Worked questions on a minibinder against a bacterial RNA methyltransferase

The target is an RNA methyltransferase from Bacteria, and the binder is a 76-residue minibinder.

Target sequence: MAYDKKIAEQIREVLPPTTHIEERKMFGGIAFLLDGKMSVGVLNDVLVARVAPEDAEKLLSTKGVRPMDFTGRPMKGFLYVEQEAISTKAALKKWVDRSLSYTKSLPQKKKKR

Starting binder sequence: SNYFVERAIKVTDKIAKKVEKNEEEEVDEKEVEKIIEKEKNEEIKRILRKILKENKSKEKLMKALQALLFILIAKQ

The predicted pose of the binder on its target:
């Protein structure tokens, strides 16, 4: 299985120009990391969005948004976003910016060795 | 912790690749268990065995393994 490269390219097009984003490929997907922390990704044909857990419940009311489920338990702060919810550049940018903003708010790891 | 996460990613990725290669719709549980048994970390084994037990079809297992990979990357 392969991730949708069109979605990944659309993410690259909306990334802020001055941020250091690392890309990490994995089986079936690709993750975009800000300062070493996962922020957004693509899994198969959906966006993976990392958001503040307190915001996730409101965001789940959005058509095409569902929780990332792992072993029958939802993963707090991780959402799958279907293509219908990112069908425009503006909608995708809003999702990407939300996730980057959350990732920026996370404690930074100490720089060591 | 970094070593735990990196090892978990490698084992999970290996299982996902093995499962994808199998053209049958059902999971070859014996083949996956062989990979899990070689892992020495008991918590990694417990997580992977739970996923294998809960996801009997190839499609469901692949989705669970892919989700695990994202979670593991997020923990780094």
């Amino acid at each position: 299985m392969a991730y949708d490269k069109k979605i990944a390219e659309q993410i690259r097009e909306v990334l802020p120009p001055t941020t250091h984003i690392e890309e990490r490929k994995m089986f079936g997907g690709i993750a975009f990391l800000l300062d070493g922390k996962m922020s957004v990704g693509v899994l198969n044909d959906v966006l993976v969005a990392r958001v503040a857990p307190e915001d996730a419940e409101k965001l789940l009311s959005t058509k095409g948004v569902r929780p990332m489920d792992f072993t029958g338990r939802p993963m707090k702060g991780f959402l799958y976003v279907e293509q219908e919810a990112i069908s425009t550049k503006a909608a995708l940018k809003k999702w990407v910016d939300r996730s980057l903003s959350y990732t920026k708010s996370l404690p930074q790891k100490k720089k060591k060795r | 912790s970094n070593y735990f996460v990196e090892r978990a990613i490698k084992v999970t990725d290996k299982i996902a690749k093995k499962v994808e290669k199998n053209e049958e719709e059902e999971v070859d549980e014996k083949e996956v268990e062989k990979i899990i048994e070689k892992e020495k970390n008991e918590e990694i084994k417990r997580i992977l065995r739970k996923i294998l037990k809960e996801n009997k079809s190839k499609e469901k297992l692949m989705k669970a393994l892919q989700a695990l990979l994202f979670i593991l990357i997020a923990k780094q």

Every complex discussed here is a modelled structure, and every effect on binding is a prediction computed from such models, not a measurement.

Take the starting binder as the parent and make K17I + Q76K, one edit in helix 1 and one in the loop at the binder's C-terminal end. Does this design bind the target more tightly than the parent does? No, just as tightly, by prediction. K17 lies against the target's F27, and I17 does the same. At the other end, Q76 hydrogen-bonds to the target's R24, and its backbone hydrogen-bonds to the target's K109. K76 has neither contact and places its positive charge near that of R24. Like charges repel, so a penalty might be expected, but none shows in the prediction, and the contacts don't say why. The parent stays as it was.

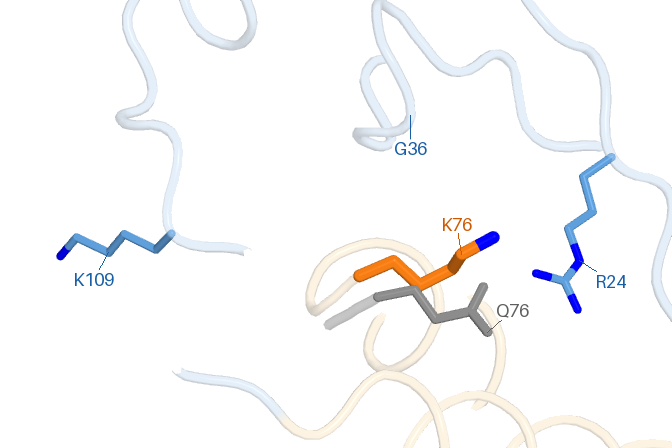
Close-up of Q76K with the target's R24, G36 and K109; the old side chain is gray, the new one orange and the target's residues blue. Each close-up shows one of several predicted models, with close polar atoms joined by dashes; the text counts only contacts that most of the models share.

Now try Q66H + A67P on the starting binder, two neighbouring edits in helix 4. What is the verdict? Detrimental, by prediction. Q66 packs against the target's L43 and hydrogen-bonds to its N44. H66 keeps L43 and adds M1 and F27, but the bond to N44 is gone. A67 rests on the target's M68, while P67 only grazes its surroundings. Proline lacks the backbone hydrogen that a helix normally uses, so it may disturb helix 4. In keeping with that, K17 and E20 lose their packing on F27, and L68 loses F70. The two edits came together, so neither can be blamed alone. The parent is unchanged.

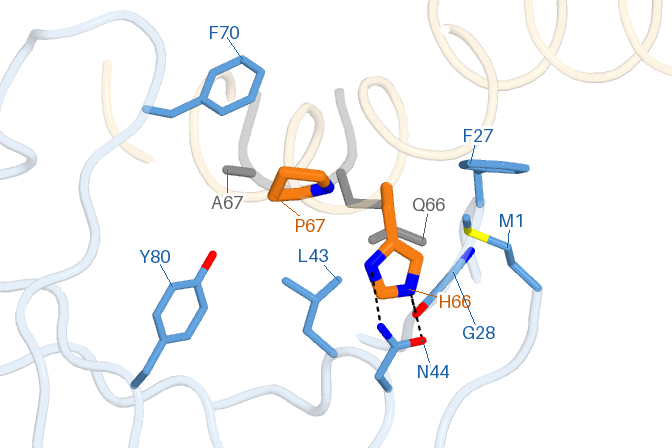
Close-up of Q66H and A67P with the target's M1, F27, G28, L43, N44, F70 and Y80.

Next comes A67E + I71L, again in helix 4 of the starting binder. Is the binding of the binder to the target lower or higher after these edits? Higher, according to the prediction. A67 touches only the target's M68. E67 still packs there and also hydrogen-bonds to the target's Y80, which a small alanine side chain cannot do. L71 packs on the target's F70 and M75, just as I71 does. Elsewhere, L69 gains the target's F27, while F70 of the binder gives up I30. The new hydrogen bond is a likely contributor, though the pair was never split. Both edits are carried forward, so the parent now has E67 and L71.

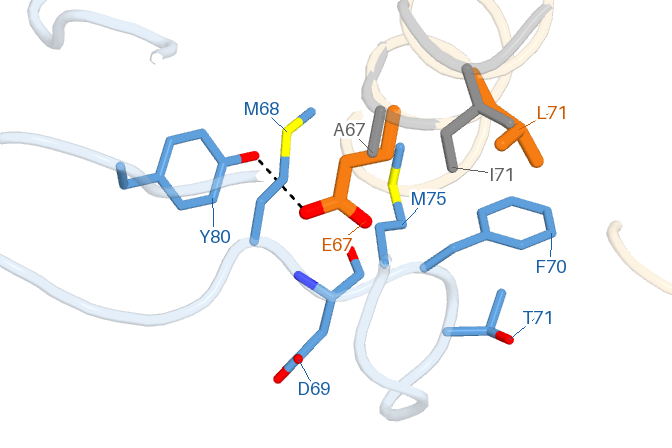
Close-up of A67E and I71L with the target's M68, D69, F70, T71, M75 and Y80.

On this new parent, make E20D + Q76E, at the far end of helix 1 and in the C-terminal loop. Would this design bind the target better or worse than the parent? Neither; the two are predicted to be about the same. E20 packs on the target's M1 and F27. The shorter D20 still packs on F27 and hydrogen-bonds to the backbone of M1. Q76 has only its backbone hydrogen bond to the target's K109. E76 keeps that bond and adds a salt bridge with the target's R24, a natural pairing of opposite charges. L69, however, loses F27. The extra salt bridge brings no predicted gain, perhaps because other contacts shift to offset it. The parent stands.

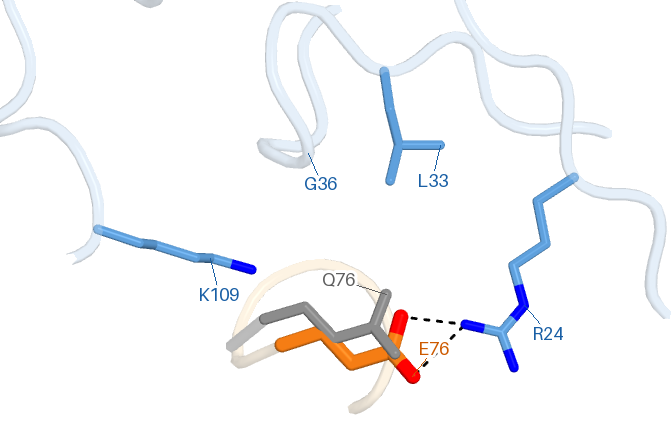
Close-up of Q76E with the target's R24, L33, G36 and K109.

In which direction does E6D + A74G + Q76N push binding, with one edit in helix 1, one in helix 4 and one in the loop? Downward, the models predict. E6 forms a salt bridge with the target's R24, and D6 forms it too, so that contact survives. A74 packs on the target's F78. G74 has no side chain to offer there, though its backbone hydrogen-bonds to the target's R50. N76 loses the backbone bond to K109 and makes only slight contact with R24, G36 and K37. The binder's L69 also comes away from F27, and its F70 from V42. Losses at positions 74 and 76 fit the result, but their shares can't be separated. The parent remains.

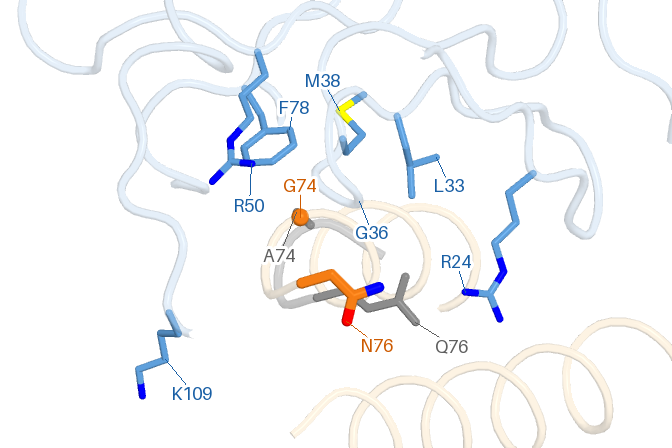
Close-up of Q76N and A74G with the target's R24, L33, G36, M38, R50, F78 and K109.

Consider I9L + E67L, in helix 1 and helix 4. Does this design bind the target more tightly than the parent does? No, far less tightly, by prediction. Position 9 changes little, since isoleucine and leucine alike have only light contact with the target's R24. Position 67 changes a good deal. E67 packs on the target's M68 and hydrogen-bonds to Y80, whereas L67 has lost both and packs on F70 instead. Leucine's side chain has no polar group, so it cannot replace the bond to Y80. That loss probably matters, although I9L was made alongside it. Q66 picks up contacts with G28, which evidently don't compensate. The parent is kept.

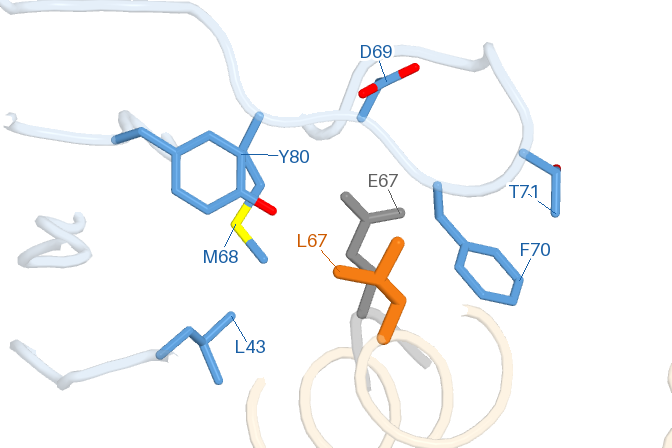
Close-up of E67L with the target's L43, M68, D69, F70, T71 and Y80.

What is the verdict on A74R + Q76H, near the end of helix 4 and in the loop after it? Detrimental, by prediction. A74 is a small residue packed on the target's F78. R74 still reaches F78 and also packs on the target's R50, but this sets two positive charges close together. H76 gives up the backbone hydrogen bond to K109 that Q76 makes, and only skims R24 and G36. Repulsion between R74 and R50 is a reasonable suspect, with the lost bond at position 76 as another. The parent is not replaced.

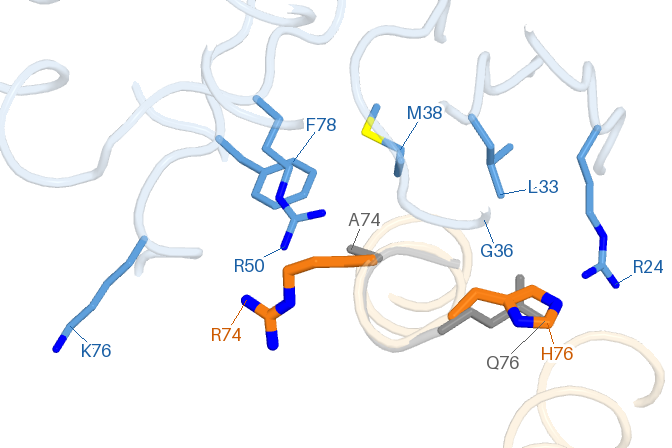
Close-up of A74R and Q76H with the target's R24, L33, G36, M38, R50, K76 and F78.

Now make E6Q + K75W, the first in helix 1 and the second in helix 4. Is the predicted binding to the target lower or higher than the parent's? Lower. E6 holds the target's R24 in a salt bridge. Glutamine is about the same size but carries no charge, and Q6 has no lasting contact with the target. K75 begins without one, and W75 gains a hydrogen bond to K109, but through its backbone, so the large aromatic ring adds no listed contact. L69 also loses F27. The missing charge pair at position 6 probably contributes, though W75 may carry a cost of its own. The parent continues unchanged.

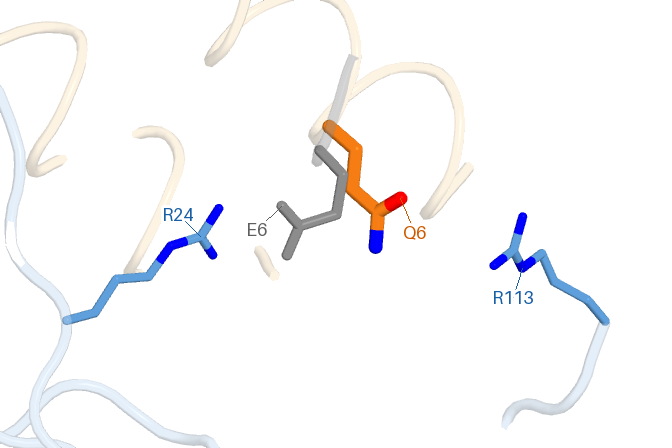
Close-up of E6Q with the target's R24 and R113.

Take E6Q again, this time as E6Q + E67D + F70Y, with the latter two in helix 4. Would this design bind the target better or worse than the parent? Far worse, by prediction. Q6 again loses the salt bridge with the target's R24. D67 is one carbon shorter than E67; it keeps the hydrogen bond to Y80 but packs on the target's F70 in place of M68. F70 of the binder sits among the target's M26, M38, G41, V42, L43, V48 and M68. Y70 keeps most of that packing and even hydrogen-bonds to the backbone of I30 and V42. Those new bonds don't rescue the design, possibly because a polar hydroxyl is costly to bury in greasy surroundings. Three edits share the result, and the parent stays.

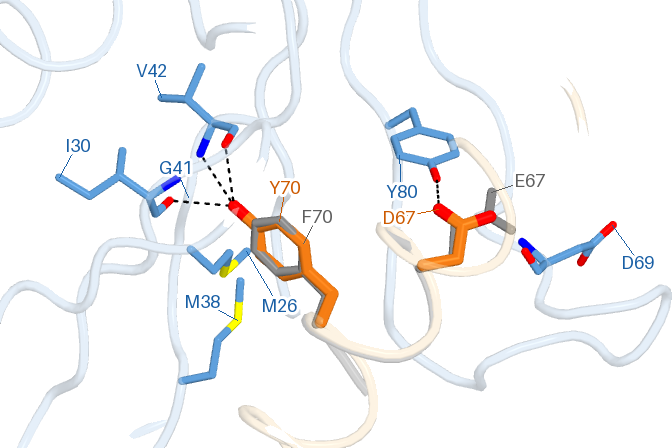
Close-up of F70Y and E67D with the target's M26, I30, M38, G41, V42, D69 and Y80.

In which direction does D13G + E20N, a pair within helix 1, push binding? Downward, by prediction. D13 hydrogen-bonds to the backbone of the target's F27. Glycine has no side chain to do this, and G13 keeps no lasting contact. E20 packs on the target's M1 and F27, while N20, shorter and uncharged, keeps only F27. E67 and I73 each gain a contact elsewhere, with Y80 and R24 respectively, yet the design still falls. Glycine also tends to loosen a helix, so D13G may cost more than its one hydrogen bond, but the pair was not tested apart. The parent holds.

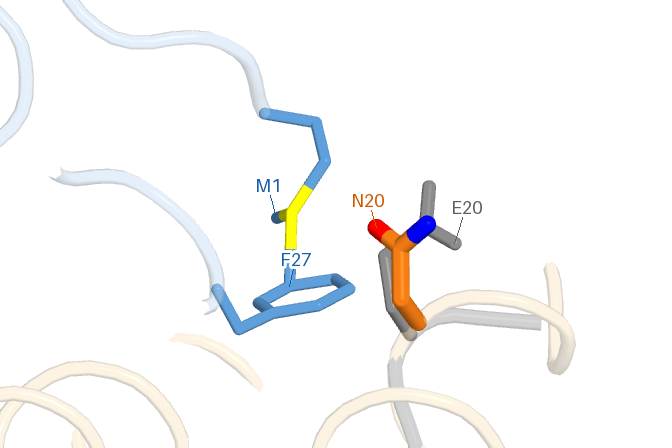
Close-up of E20N with the target's M1 and F27.

Next, D13E + E67A: position 13 keeps its charge, and position 67 returns to the alanine of the starting binder. Does this design bind the target more tightly than the parent does? No, less tightly, the prediction says. E13 makes the same hydrogen bond to the backbone of the target's F27 as D13 does. A67 loses the hydrogen bond to Y80 and has only faint contact with M68 and its neighbours. Since the contact at position 13 survives, the loss at position 67 looks the likelier cause, though D13E can't be cleared outright. The parent keeps D13 and E67.

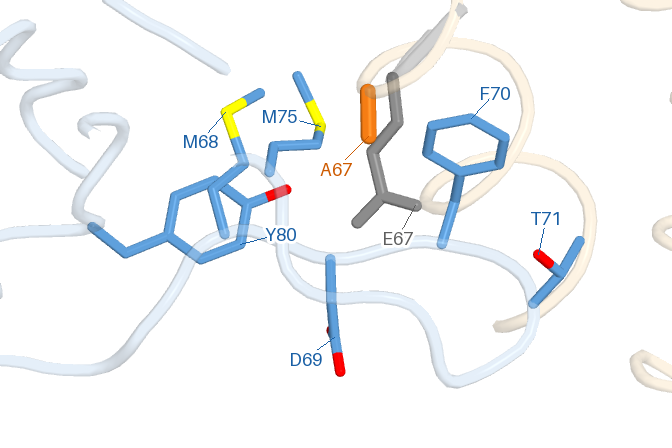
Close-up of E67A with the target's M68, D69, F70, T71, M75 and Y80.

What is the verdict on E67A + F70M, both in helix 4? Detrimental, by prediction. A67 once more lacks the hydrogen bond to the target's Y80 and the firm packing on M68. M70 is still greasy and still packs on M26, M38, G41, L43, V48 and M68, swapping V42 for A31. Methionine fills much of the same space, but it is flexible and has no aromatic ring, which may make it a poorer fit than phenylalanine. E20 gains a hydrogen bond to the backbone of M1, without visible benefit. Either edit could account for the fall, and the parent is retained.

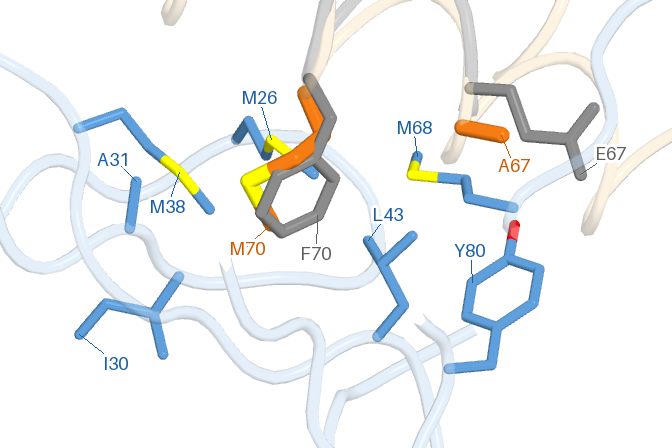
Close-up of F70M and E67A with the target's M26, I30, A31, M38, L43, M68 and Y80.

Now K17A + Q66M + I73F, spread over helices 1 and 4. Is the binding of the binder to the target lower or higher after these edits? Lower, by prediction. A17 still packs on the target's F27, though with a much shorter side chain than lysine's. M66 gives up the hydrogen bond to N44 for wider packing on M26, F27, G28, G29 and L43. F73 keeps M26, A31 and L33, gains R24 and loses M38. So two of the edits add packing, yet the salt bridge between E6 and the target's R24 disappears, and L69 and F70 each lose a contact. The bulkier side chains may crowd their neighbours, but the contacts don't settle it. The parent stands.

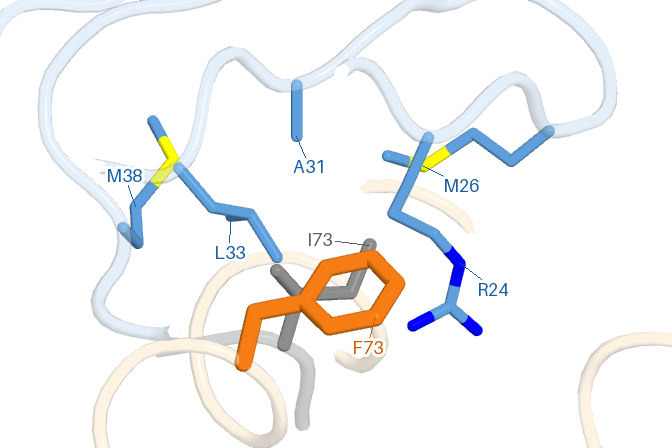
Close-up of I73F with the target's R24, M26, A31, L33 and M38.

Try Q66M + L69V + F70L, three edits close together in helix 4. Would this design bind the target better or worse than the parent? Worse, by prediction. M66 packs on the target's F27, G28 and N44 but loses L43 and the hydrogen bond to N44. V69, smaller than leucine, keeps M26 and lets go of F27. L70 still packs on M26, M38, L43, V48 and M68, but no longer on G41 or V42. Replacing a large aromatic ring with a smaller side chain probably leaves the target's greasy pocket less well filled. How much each edit adds is unknown, and none is carried forward.

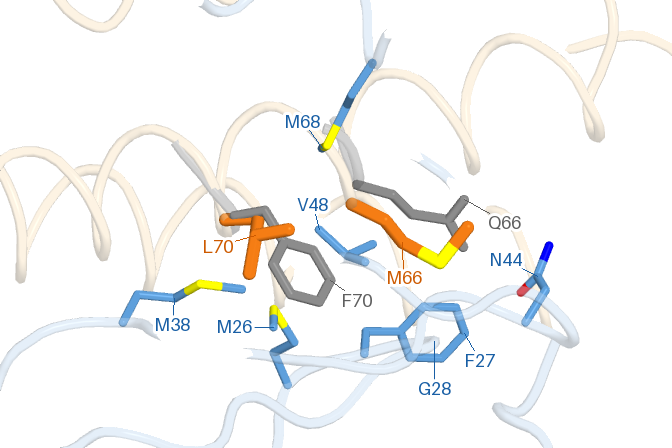
Close-up of F70L and Q66M with the target's M26, F27, G28, M38, N44, V48 and M68.

In which direction does Q66N + L69Q, in the same stretch of helix 4, push binding? Downward, the prediction has it. N66 is a shorter relative of Q66; it packs on the target's G28 and L43 but misses the hydrogen bond to N44. L69 packs on M26 and F27, while Q69 holds only M26. Glutamine is polar, so it is probably a weak partner for those two greasy residues. The binder's F70 also loses V42, and I73 trades A31 for R24. The edits can't be told apart here, and the parent is unaltered.

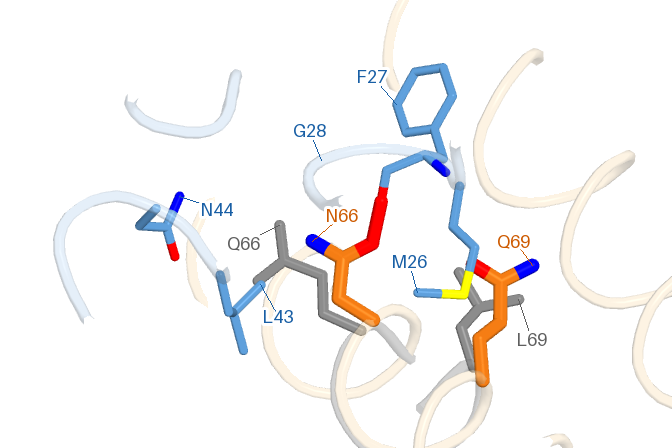
Close-up of Q66N and L69Q with the target's M26, F27, G28, L43 and N44.

Consider E54S + Q66L + F70H, the first in helix 3 and the others in helix 4. Does this design bind the target more tightly than the parent does? No, far less tightly, by prediction. Position 54 has no lasting contact with the target before or after. L66 packs on the target's F27 but loses both L43 and the hydrogen bond to N44. The largest change is at position 70, where H70 keeps only L43 and M68 out of seven packing partners. Histidine is aromatic but smaller and more polar than phenylalanine, which probably suits this pocket poorly. The loss at position 70 fits the size of the drop, though Q66L may add to it. The parent remains in place.

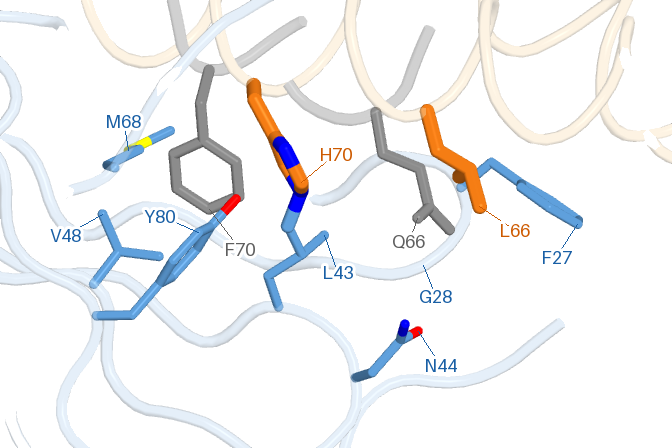
Close-up of F70H and Q66L with the target's F27, G28, L43, N44, V48, M68 and Y80.

What is the verdict on M62I + L68G + L69V, all in helix 4? Beneficial, by prediction. The contacts alone would hardly suggest it. I62 packs on the target's F27 as M62 does. L68 packs on the target's F70, and G68 has no lasting contact at all. V69 keeps M26 and loses F27. The salt bridge from E6 to R24 and the hydrogen bond from Q66 to N44 also go. In return, I9 reaches M26, and D13 packs on M26 and F27, so helix 1 gains some ground. Whether that explains the improvement is uncertain, and no single edit can claim it. All three are carried forward, and the parent now has I62, G68 and V69.

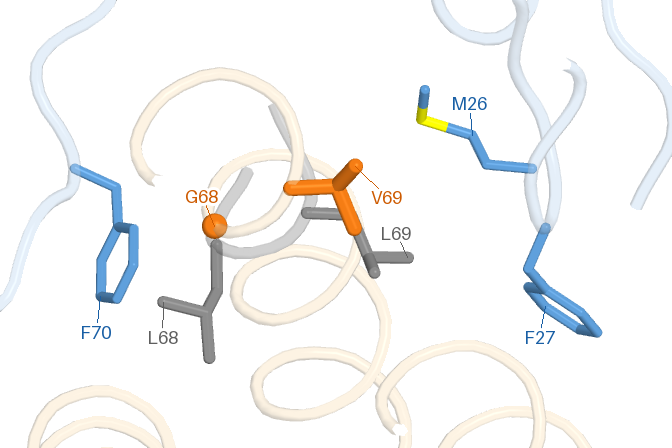
Close-up of L69V and L68G with the target's M26, F27 and F70.

On that parent, make V5I + E6D, side by side in helix 1. Is the predicted binding to the target lower or higher? Higher. V5 packs on the target's R24, and I5 does the same with a slightly larger side chain. E6 has no lasting contact in this parent, whereas D6 forms a salt bridge with R24, pairing negative with positive. Q66 loses its packing on F27, apparently at little cost. The regained salt bridge is a plausible reason for the gain, but V5I came with it, so the credit stays shared. Both edits are carried forward.

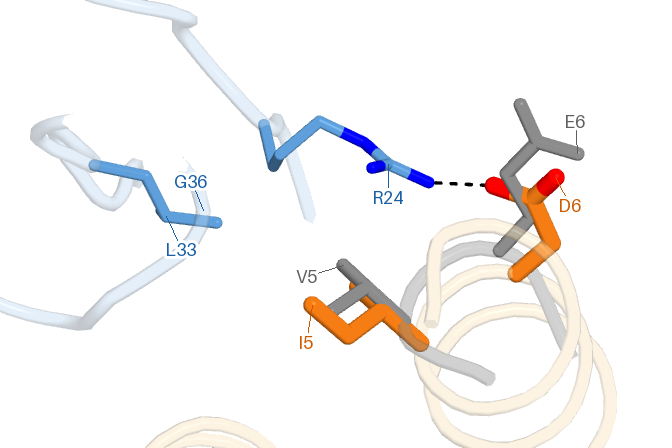
Close-up of V5I and E6D with the target's R24, L33 and G36.

This last design is the overall best, predicted to bind far more tightly than the starting binder. It differs from the start by V5I + E6D + M62I + A67E + L68G + L69V + I71L.

Final binder sequence: SNYFIDRAIKVTDKIAKKVEKNEEEEVDEKEVEKIIEKEKNEEIKRILRKILKENKSKEKLIKALQEGVFLLIAKQ

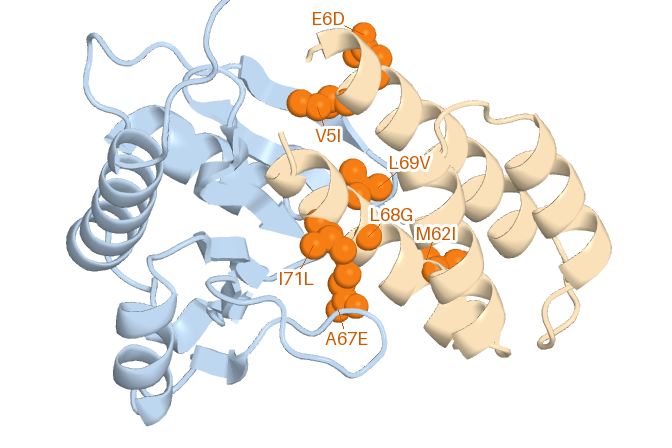
The whole final complex, with the target in pale blue, the binder in pale orange and the side chains that differ from the start shown as orange spheres.

What, then, does this target want from a binder? The predictions favor a large, greasy, aromatic side chain at position 70, set among the target's M26, M38, L43, V48 and M68. Tyrosine, methionine, leucine and histidine were all tried there, and every design carrying one fell, though always with other edits present.

At position 67 they favor glutamate, which packs on the target's M68 and hydrogen-bonds to Y80. Alanine, leucine and aspartate in its place all came with losses, again in company. Position 6 favors a negative charge facing the target's R24. Both designs with an uncharged glutamine there did worse, while aspartate appeared once in a losing design and once in a winning one. D13 looks worth keeping for its hydrogen bond to the backbone of F27.

Position 66 is best left as glutamine on this evidence, since histidine, methionine, asparagine and leucine all came with losses. Small A74 suits the spot beside the target's F78 and R50; glycine and a positively charged arginine both came with losses. Around the target's F27, helix 1 has some freedom: K17I and E20D each sat in a design that held level. Position 76 is similarly forgiving of lysine or glutamate, while asparagine and histidine appeared only in weaker designs.

What to avoid, then, is polarity or lost bulk at position 70, loss of the negative charges at positions 6 and 67, and added positive charge near R50. One caution remains. L68G removed a contact within a design that improved, so counting contacts is not enough, and because every design combined edits, each of these lessons is a leaning rather than a proof.